Researcher: Let's start with the target surface. Which part of the BFN domain-containing protein does this binder cover?

Modeller: A greasy patch on the strands, built from I19, F21, P34 and W36, with a loop from D12 to T17 on one side. Around it lie acidic residues: E84 and E85 in one loop, E128 and E136 in helices. F132 and S133 sit in another loop nearby.

Researcher: Here are the two chains we start from.
Target, BFN domain-containing protein: MIQVEVAFISVDANIGTPIVFLRETNGDPRRMLPIWIGQAEALAIQLKLKDEEPPRPMTHDLLKNIIETLSAKVEAIHVHSIKEETFLAEIHLQVNKEILKVDSRPSDAIALSLRFDVPIYVTEELIEQSGFSEEELKESEEKQQPNTLADLDEDTLAEYEV
Starting binder, 92 residues: SLMERVARRQGRLVELVGEEVGLSELHDQLPFRLMARMAEYRLRRLAARPGETEEEAIRDVFEDWRINLVMVLRGKMSPADARRIVERVMAQ

Predicted starting complex, target first:
Amino acid sequence: MIQVEVAFISVDANIGTPIVFLRETNGDPRRMLPIWIGQAEALAIQLKLKDEEPPRPMTHDLLKNIIETLSAKVEAIHVHSIKEETFLAEIHLQVNKEILKVDSRPSDAIALSLRFDVPIYVTEELIEQSGFSEEELKESEEKQQPNTLADLDEDTLAEYEV
Amino acid sequence: SLMERVARRQGRLVELVGEEVGLSELHDQLPFRLMARMAEYRLRRLAARPGETEEEAIRDVFEDWRINLVMVLRGKMSPADARRIVERVMAQ
Repeated sequence: MIQVEVAFISVDANIGTPIVFLRETNGDPRRMLPIWIGQAEALAIQLKLKDEEPPRPMTHDLLKNIIETLSAKVEAIHVHSIKEETFLAEIHLQVNKEILKVDSRPSDAIALSLRFDVPIYVTEELIEQSGFSEEELKESEEKQQPNTLADLDEDTLAEYEV
Repeated sequence: SLMERVARRQGRLVELVGEEVGLSELHDQLPFRLMARMAEYRLRRLAARPGETEEEAIRDVFEDWRINLVMVLRGKMSPADARRIVERVMAQ
């Protein structure tokens, strides 16, 4: 398992499918794993990344409250495989002295990890199969028009500023 | 070269997806540029990974393309429709 953090979220204006980018917390070069997520989940993650309060309670805040009401907490999340074109994650719940593992979409698990401030892990196999390095991103930008990827990344992140 | 052959097939896949969904210039859009990045990254590591053949790397690259295309398209349509379109496109 490799520890990662949420680096940013990007949205393509035409396709409209948000992408969360997970980046290794350690390493040189650092690798990134992109994960396609839903719009509601992207908003939940983005609001927490910006430390913003939503105008109404979000589903993931309610889920956190329910977990805490049951005297449990999230210990970690693991993004571990792809099956039927879907990334799979596990939420590791600590209940008393036991760890219970709950299957989840990565988007929901990530949203919870940010609310509990706990680590996100990915398997080596996933990041080797579907990842890329930050260094290679910069190298490709130098080979392409300078405004293609760099402007998109900054412009895409700006779309989530409120 | 290997990189050129993969890039041509990727470009054709993007064109065919664009025809299926009625959009042009998809290769400039983030999801498709990202999938090309991921393929490029994987192929550049081929020489550093003893025991992996070109054929295995190409197969894995395009299985990733298949999976990611389904993930992208189901943001706009049902999973069944997305899979149908991707199957049709990948059969080229």

Modeller: The binder's helix 2 crosses the greasy patch, with L34 in the middle and arginines reaching the acids. Helix 3 covers W36 and E85. Nobody has made or tested any of these binders; the structures and the effects on binding are all computed.

Researcher: Round one is F to Y at position 32, in helix 2. What does it do?

Modeller: It is expected to hurt, by a large margin, so the starting design stays the running best. F32 packs against the target's I15. With Y32 the model no longer settles on a reliable placement for the complex, so there are no new contacts to read. The swap adds a polar hydroxyl to a ring facing a greasy residue, which may be the cost.

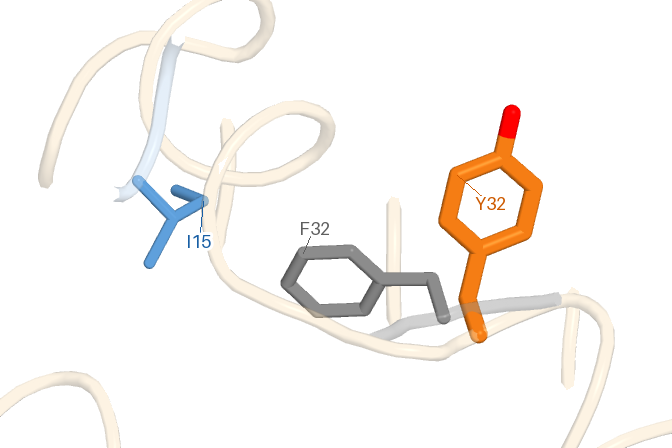
F32Y on the binder, laid onto the earlier pose beside the target's I15, with the old side chain gray, the new one orange and the target blue. Throughout, dashed lines are the polar contacts of just the one model drawn; some don't hold up in repeat predictions, and the text doesn't count them.

Researcher: Next, R to L at position 33, also in helix 2?

Modeller: A far poorer predicted binder; the running best is unchanged. R33 makes only glancing contact with the target's Q144 and L149, and L33 leaves the complex without a dependable predicted pose. The contacts explain little. Leucine does remove a positive charge, which may matter on a target with so many acids.

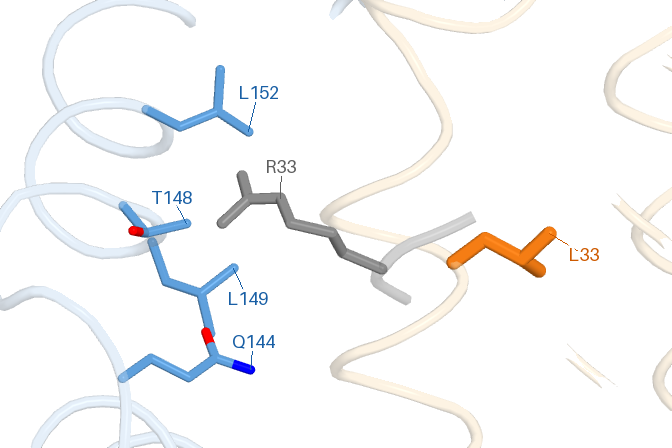
R33L on the binder, laid onto the earlier pose, with the target's Q144, T148, L149 and L152.

Researcher: And R to Q at position 49, in a loop?

Modeller: No real change is predicted, and the running best stays. R49 forms a salt bridge with the target's E128, while Q49, being uncharged, finds no lasting partner. Elsewhere, L30 gains packing and a backbone hydrogen bond to D12, and P31 gains packing on I15. Those gains may offset the lost salt bridge.

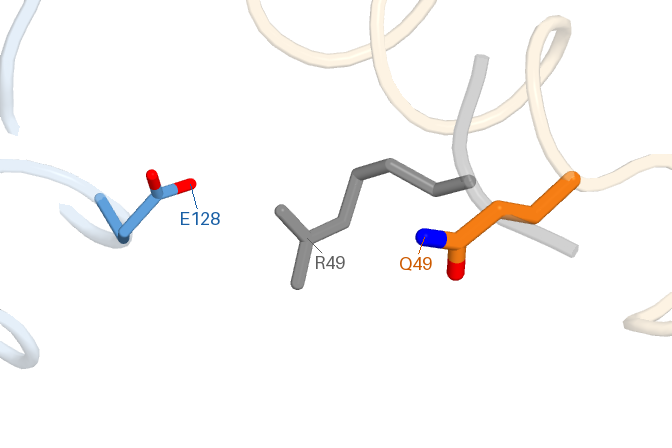
R49Q on the binder, with the target's E128.

Researcher: Helix 3 now: N to L at position 68?

Modeller: That is expected to hurt badly, so N68 stays. It packs on the target's W36. One might expect leucine to suit an aromatic neighbour, yet with L68 the predicted complex loses its confident arrangement. The contacts don't say why; a greasy side chain is evidently no simple upgrade here, even beside tryptophan.

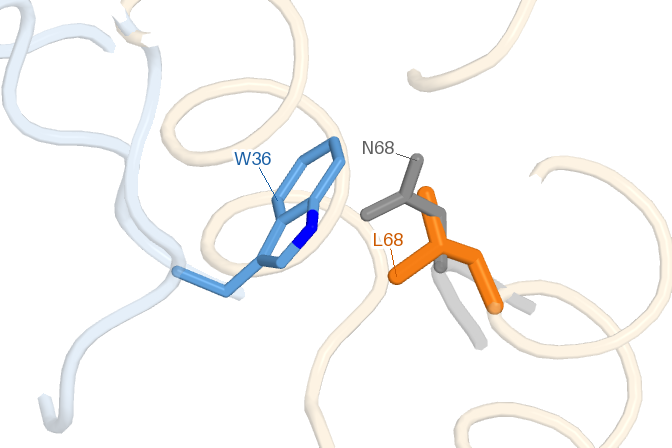
N68L on the binder, laid onto the earlier pose, with the target's W36.

Researcher: M to Q at position 38, in helix 2?

Modeller: Roughly level with the running best, which is kept. M38 packs on the target's P34 and S130. Q38 gives up P34 but holds S130, adding a hydrogen bond to its backbone. Nearby, the binder's L34 loses packing on P34 and W36, while Y41 picks up R31 and D64 picks up S130. Polar gains seem to balance greasy losses.

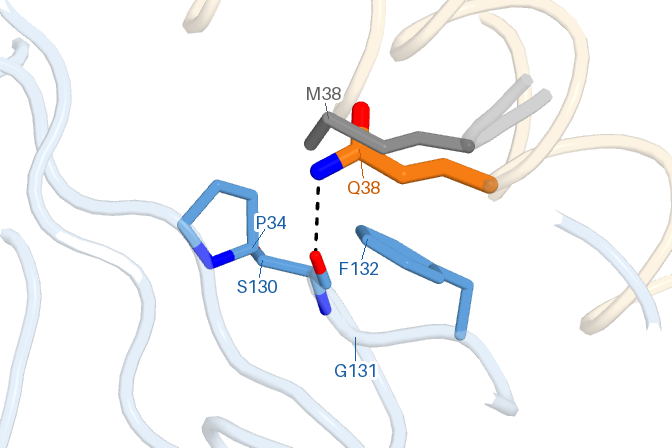
M38Q on the binder, with the target's P34, S130, G131 and F132.

Researcher: Back to position 33, this time R to Y?

Modeller: Again a much poorer predicted binder, and R33 remains. This one is instructive, because Y33 touches more than the arginine does: it packs on the target's S140 and Q145 and hydrogen-bonds to S140. Meanwhile L34 loses its packing on I19 and P34. The likely lesson is that new contacts at the rim don't repay losses at the greasy centre.

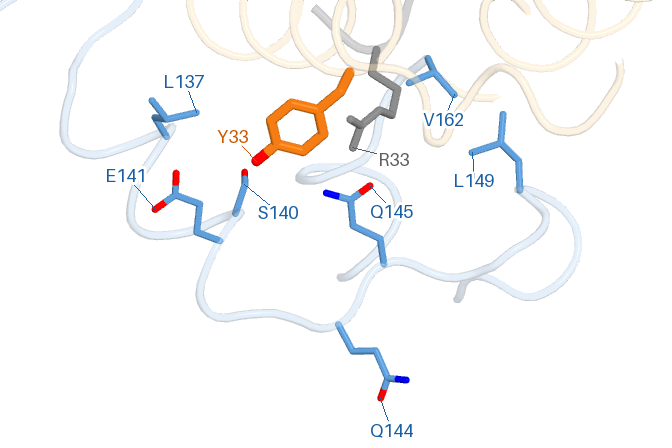
R33Y on the binder, with the target's L137, S140, E141, Q144, Q145, L149 and V162.

Researcher: M to R at position 71, in helix 3?

Modeller: It is expected to hurt, though less drastically than the swaps at 33. The running best keeps M71, which packs on the target's W36, E85, T86 and F87. R71 keeps all of those but T86 and adds a hydrogen bond to the backbone of E85. However, R74 loses its own bond to that backbone, R83 loses one to the backbone of E84, and L30 loses I19. A charged side chain probably suits these largely greasy surroundings less well.

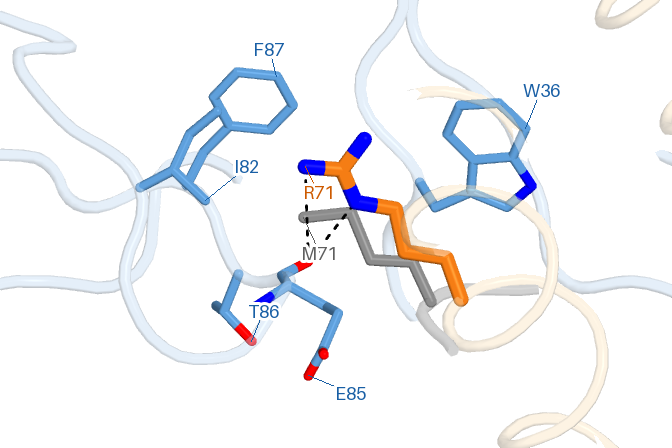
M71R on the binder, with the target's W36, I82, E85, T86 and F87.

Researcher: R to Y at position 45, in helix 2?

Modeller: Far poorer, by prediction, so the running best stands. R45 hydrogen-bonds to the backbone of the target's E128. With Y45 no trustworthy pose emerges. Tyrosine is bulky and carries no positive charge, a plausible handicap beside an acidic residue.

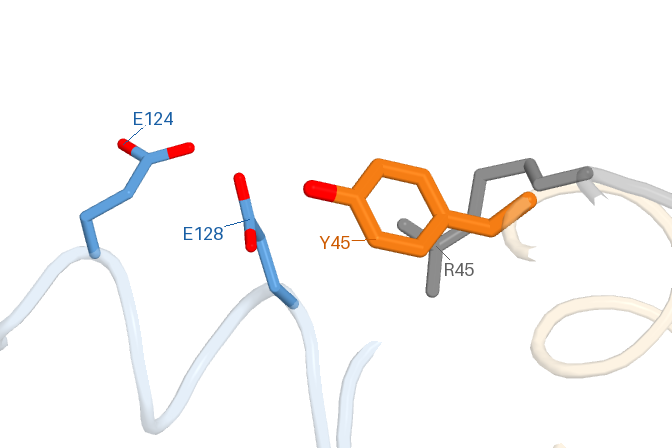
R45Y on the binder, laid onto the earlier pose, with the target's E124 and E128.

Researcher: Then R to H at the same position, 45?

Modeller: Also a poorer predicted binder, but by a smaller step than tyrosine; R45 is kept. H45 loses the bond to the backbone of E128 and only grazes E136. Histidine is shorter than arginine and mostly uncharged at neutral pH, so it probably can't do the same job.

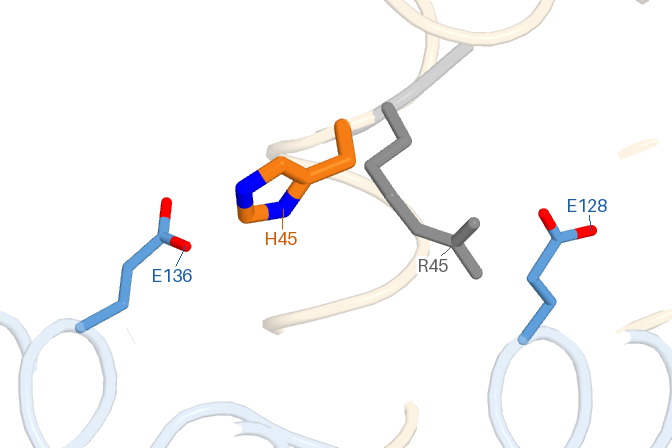
R45H on the binder, with the target's E128 and E136.

Researcher: Position 33 once more: R to W?

Modeller: Expected to hurt severely, and the running best is unchanged. R33 has only its light touch on Q144 and L149 to lose, yet W33 leaves the model unsure how the two proteins meet. Leucine, tyrosine and tryptophan all do badly here, and all three lack arginine's positive charge. That is suggestive, not proof.

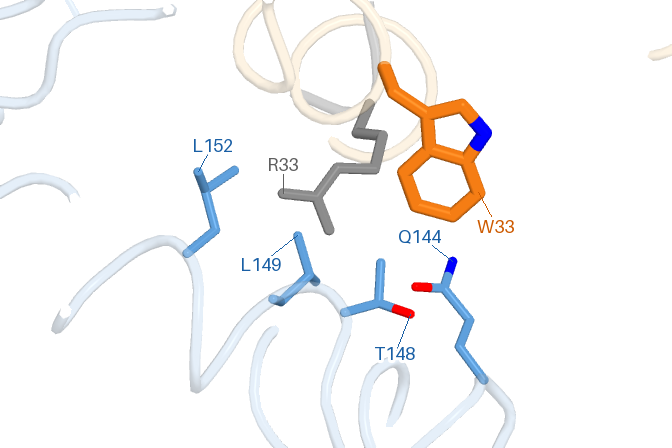
R33W on the binder, laid onto the earlier pose, with the target's Q144, T148, L149 and L152.

Researcher: P to T at position 31, in helix 2?

Modeller: A large predicted loss; P31 stays in the running best. The proline packs on the target's D12, and T31 yields no pose worth reading. One modest contact doesn't account for so big a drop, and nothing else in the predicted interface offers a further reason.

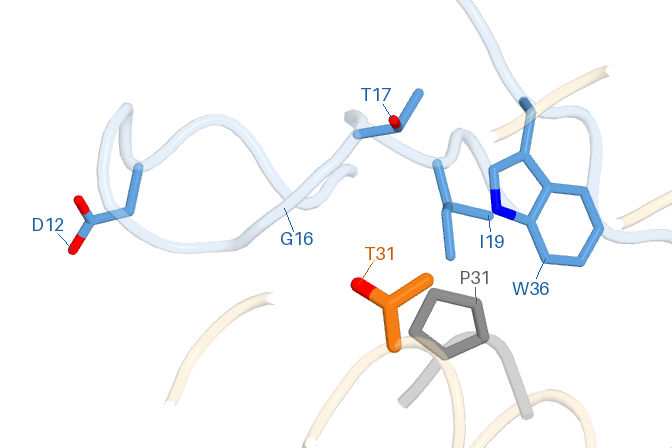
P31T on the binder, with the target's D12, G16, T17, I19 and W36.

Researcher: K to Q at position 76, in helix 3?

Modeller: This is a better predicted binder, and it becomes the running best, so Q76 is carried forward. K76 hydrogen-bonds to the backbone of the target's N14 and packs on I15. Q76 only brushes I15 and G16, and the binder's R49 loses its salt bridge with E128. On contacts alone that looks like a loss, so they don't explain the gain. At least the lysine's charge seems unnecessary beside this loop.

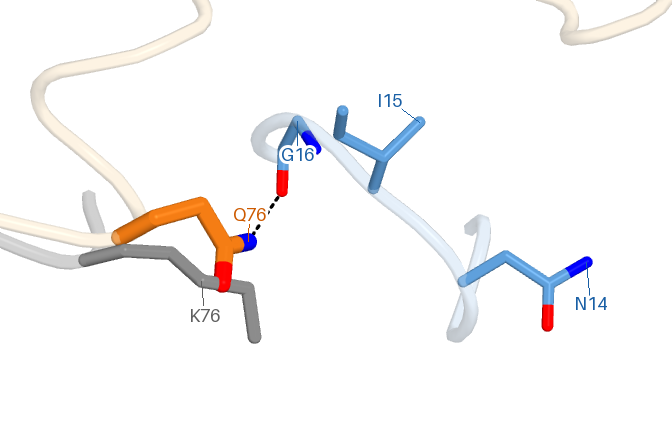
K76Q on the binder, with the target's N14, I15 and G16.

Researcher: With Q76 in place, R to T at position 42, in helix 2?

Modeller: Expected to hurt, and heavily, so the design with Q76 remains the running best. R42 packs on the target's Q129. Threonine is much shorter and uncharged, and with it the predicted complex has no firm geometry. Either the lost reach or the lost charge could be to blame.

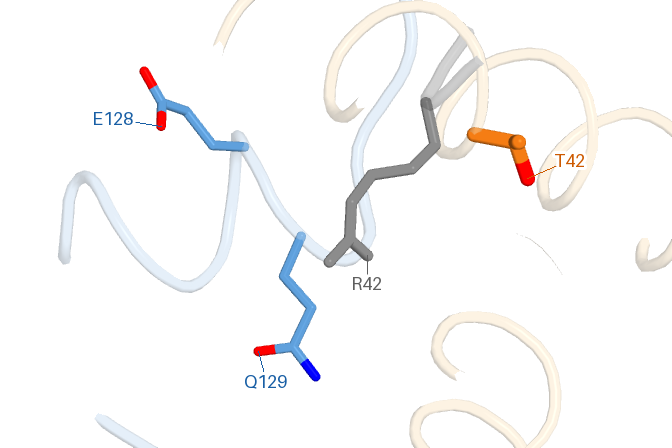
R42T on the binder, laid onto the earlier pose, with the target's E128 and Q129.

Researcher: Y to R at position 41, in helix 2?

Modeller: Much poorer, by prediction, and Y41 is retained. The tyrosine packs on the target's R31, G131, F132, S133 and E136. R41 keeps packing only on F132, though it hydrogen-bonds to the backbones of Q129 and G131. The neighbouring R44 loses its salt bridge with E136. Small gains appear elsewhere: Q29 packs on D12, and V72 makes a backbone hydrogen bond to T17. They don't seem to make up for the broad packing of the aromatic ring.

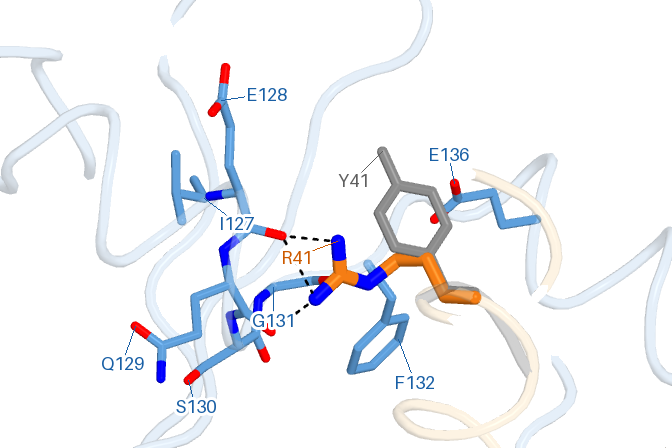
Y41R on the binder, the old binder laid onto the new pose, with the target's I127, E128, Q129, S130, G131, F132 and E136.

Researcher: L to K at position 30, also in helix 2?

Modeller: A far poorer predicted binder, and the running best stays put. L30 packs on the target's I19. K30 puts a charge where a greasy side chain meets a greasy neighbour, a likely mismatch, and the model finds no convincing pose.

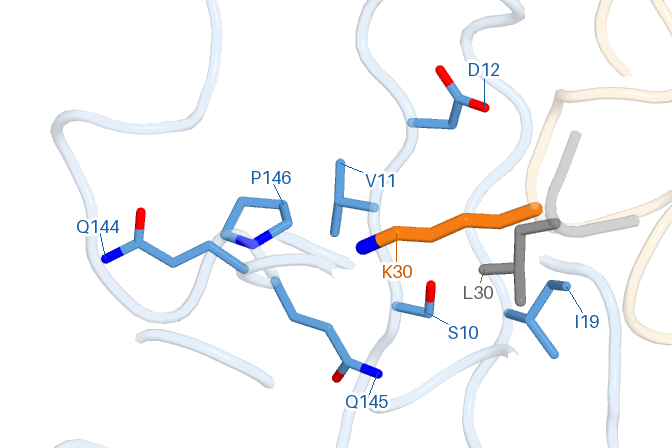
L30K on the binder, with the target's S10, V11, D12, I19, Q144, Q145 and P146.

Researcher: Position 42 again, now R to K?

Modeller: It is expected to help, and K42 joins Q76 in the new running best. R42's packing on Q129 shrinks to a faint touch, and the binder's E40 now lies close to the target's E136, which has the same charge. Neither change explains the improvement. Lysine does keep the positive charge that threonine lacks, which may be why one swap is tolerated and the other isn't.

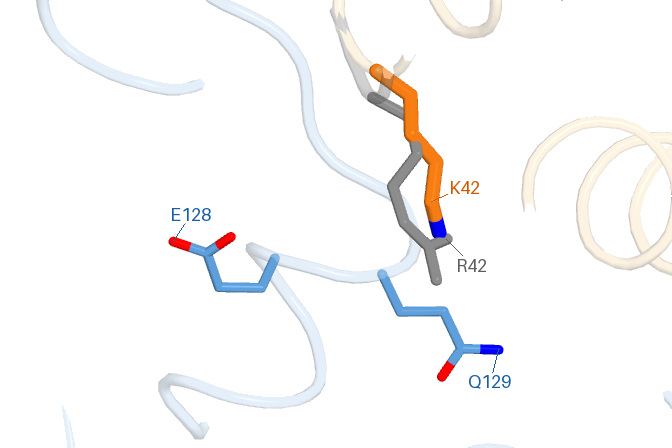
R42K on the binder, with the target's E128 and Q129.

Researcher: And M to V at position 71, in helix 3?

Modeller: Expected to hurt a great deal, so M71 stays. In the running best it packs on the target's W36, I82, E85, T86 and F87. V71 reaches only W36 and E85. Valine is greasy too, but shorter, so size probably matters here as well as polarity.

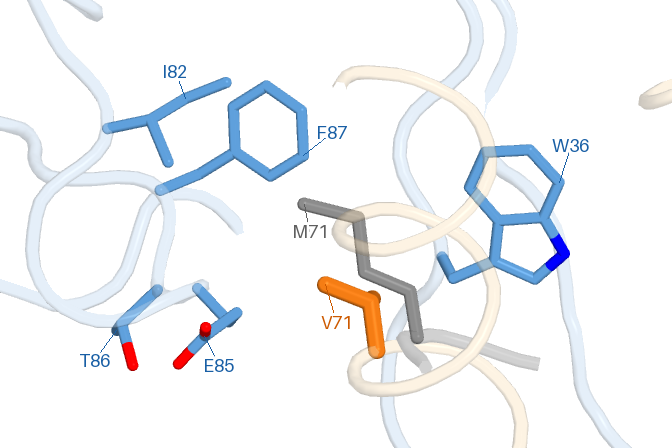
M71V on the binder, with the target's W36, I82, E85, T86 and F87.

Researcher: Which design is the overall best, then?

Modeller: The one carrying both K76Q and R42K, predicted to be a far better binder than the start.
Final binder: SLMERVARRQGRLVELVGEEVGLSELHDQLPFRLMARMAEYKLRRLAARPGETEEEAIRDVFEDWRINLVMVLRGQMSPADARRIVERVMAQ

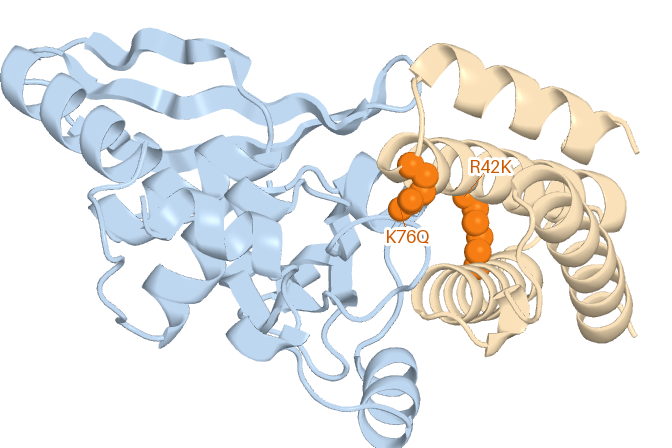
The whole final complex, with the target pale blue, the binder pale orange and the side chains that differ from the start as orange spheres.

Researcher: So what does this target want from a binder?

Modeller: The predictions favor a greasy core in helix 2. L30 and L34 cover I19, and L34 also reaches F21, P34, W36 and F132. F32 meets I15. Keep L30 and F32 greasy: a charge at 30 or a hydroxyl at 32 is expected to cost a lot. L34 itself was never swapped. Y41 should stay a broad aromatic, and P31 should stay proline, though the reason there is unclear.

Researcher: And helix 3?

Modeller: Position 71 favors a long, flexible, uncharged side chain such as methionine, against W36 and F87. Position 68 favors asparagine over leucine. At 76, by the loop at I15 and G16, glutamine is preferred to lysine.

Researcher: Where does positive charge belong?

Modeller: Near the acids, but not everywhere. R45 by E128 is best left as arginine, and R33 also resists every swap tried. Position 42 accepts lysine but not threonine. R49 looks dispensable, and M38 can become glutamine at no clear cost. R44 with E136, and R66 and R83 with E85, form salt bridges in the final model, but they are untested by any swap. Above all, avoid judging a swap by its own contacts alone: Y33 gains some and is still predicted to be worse, while Q76 and K42 each appeared with fewer and are predicted to be better.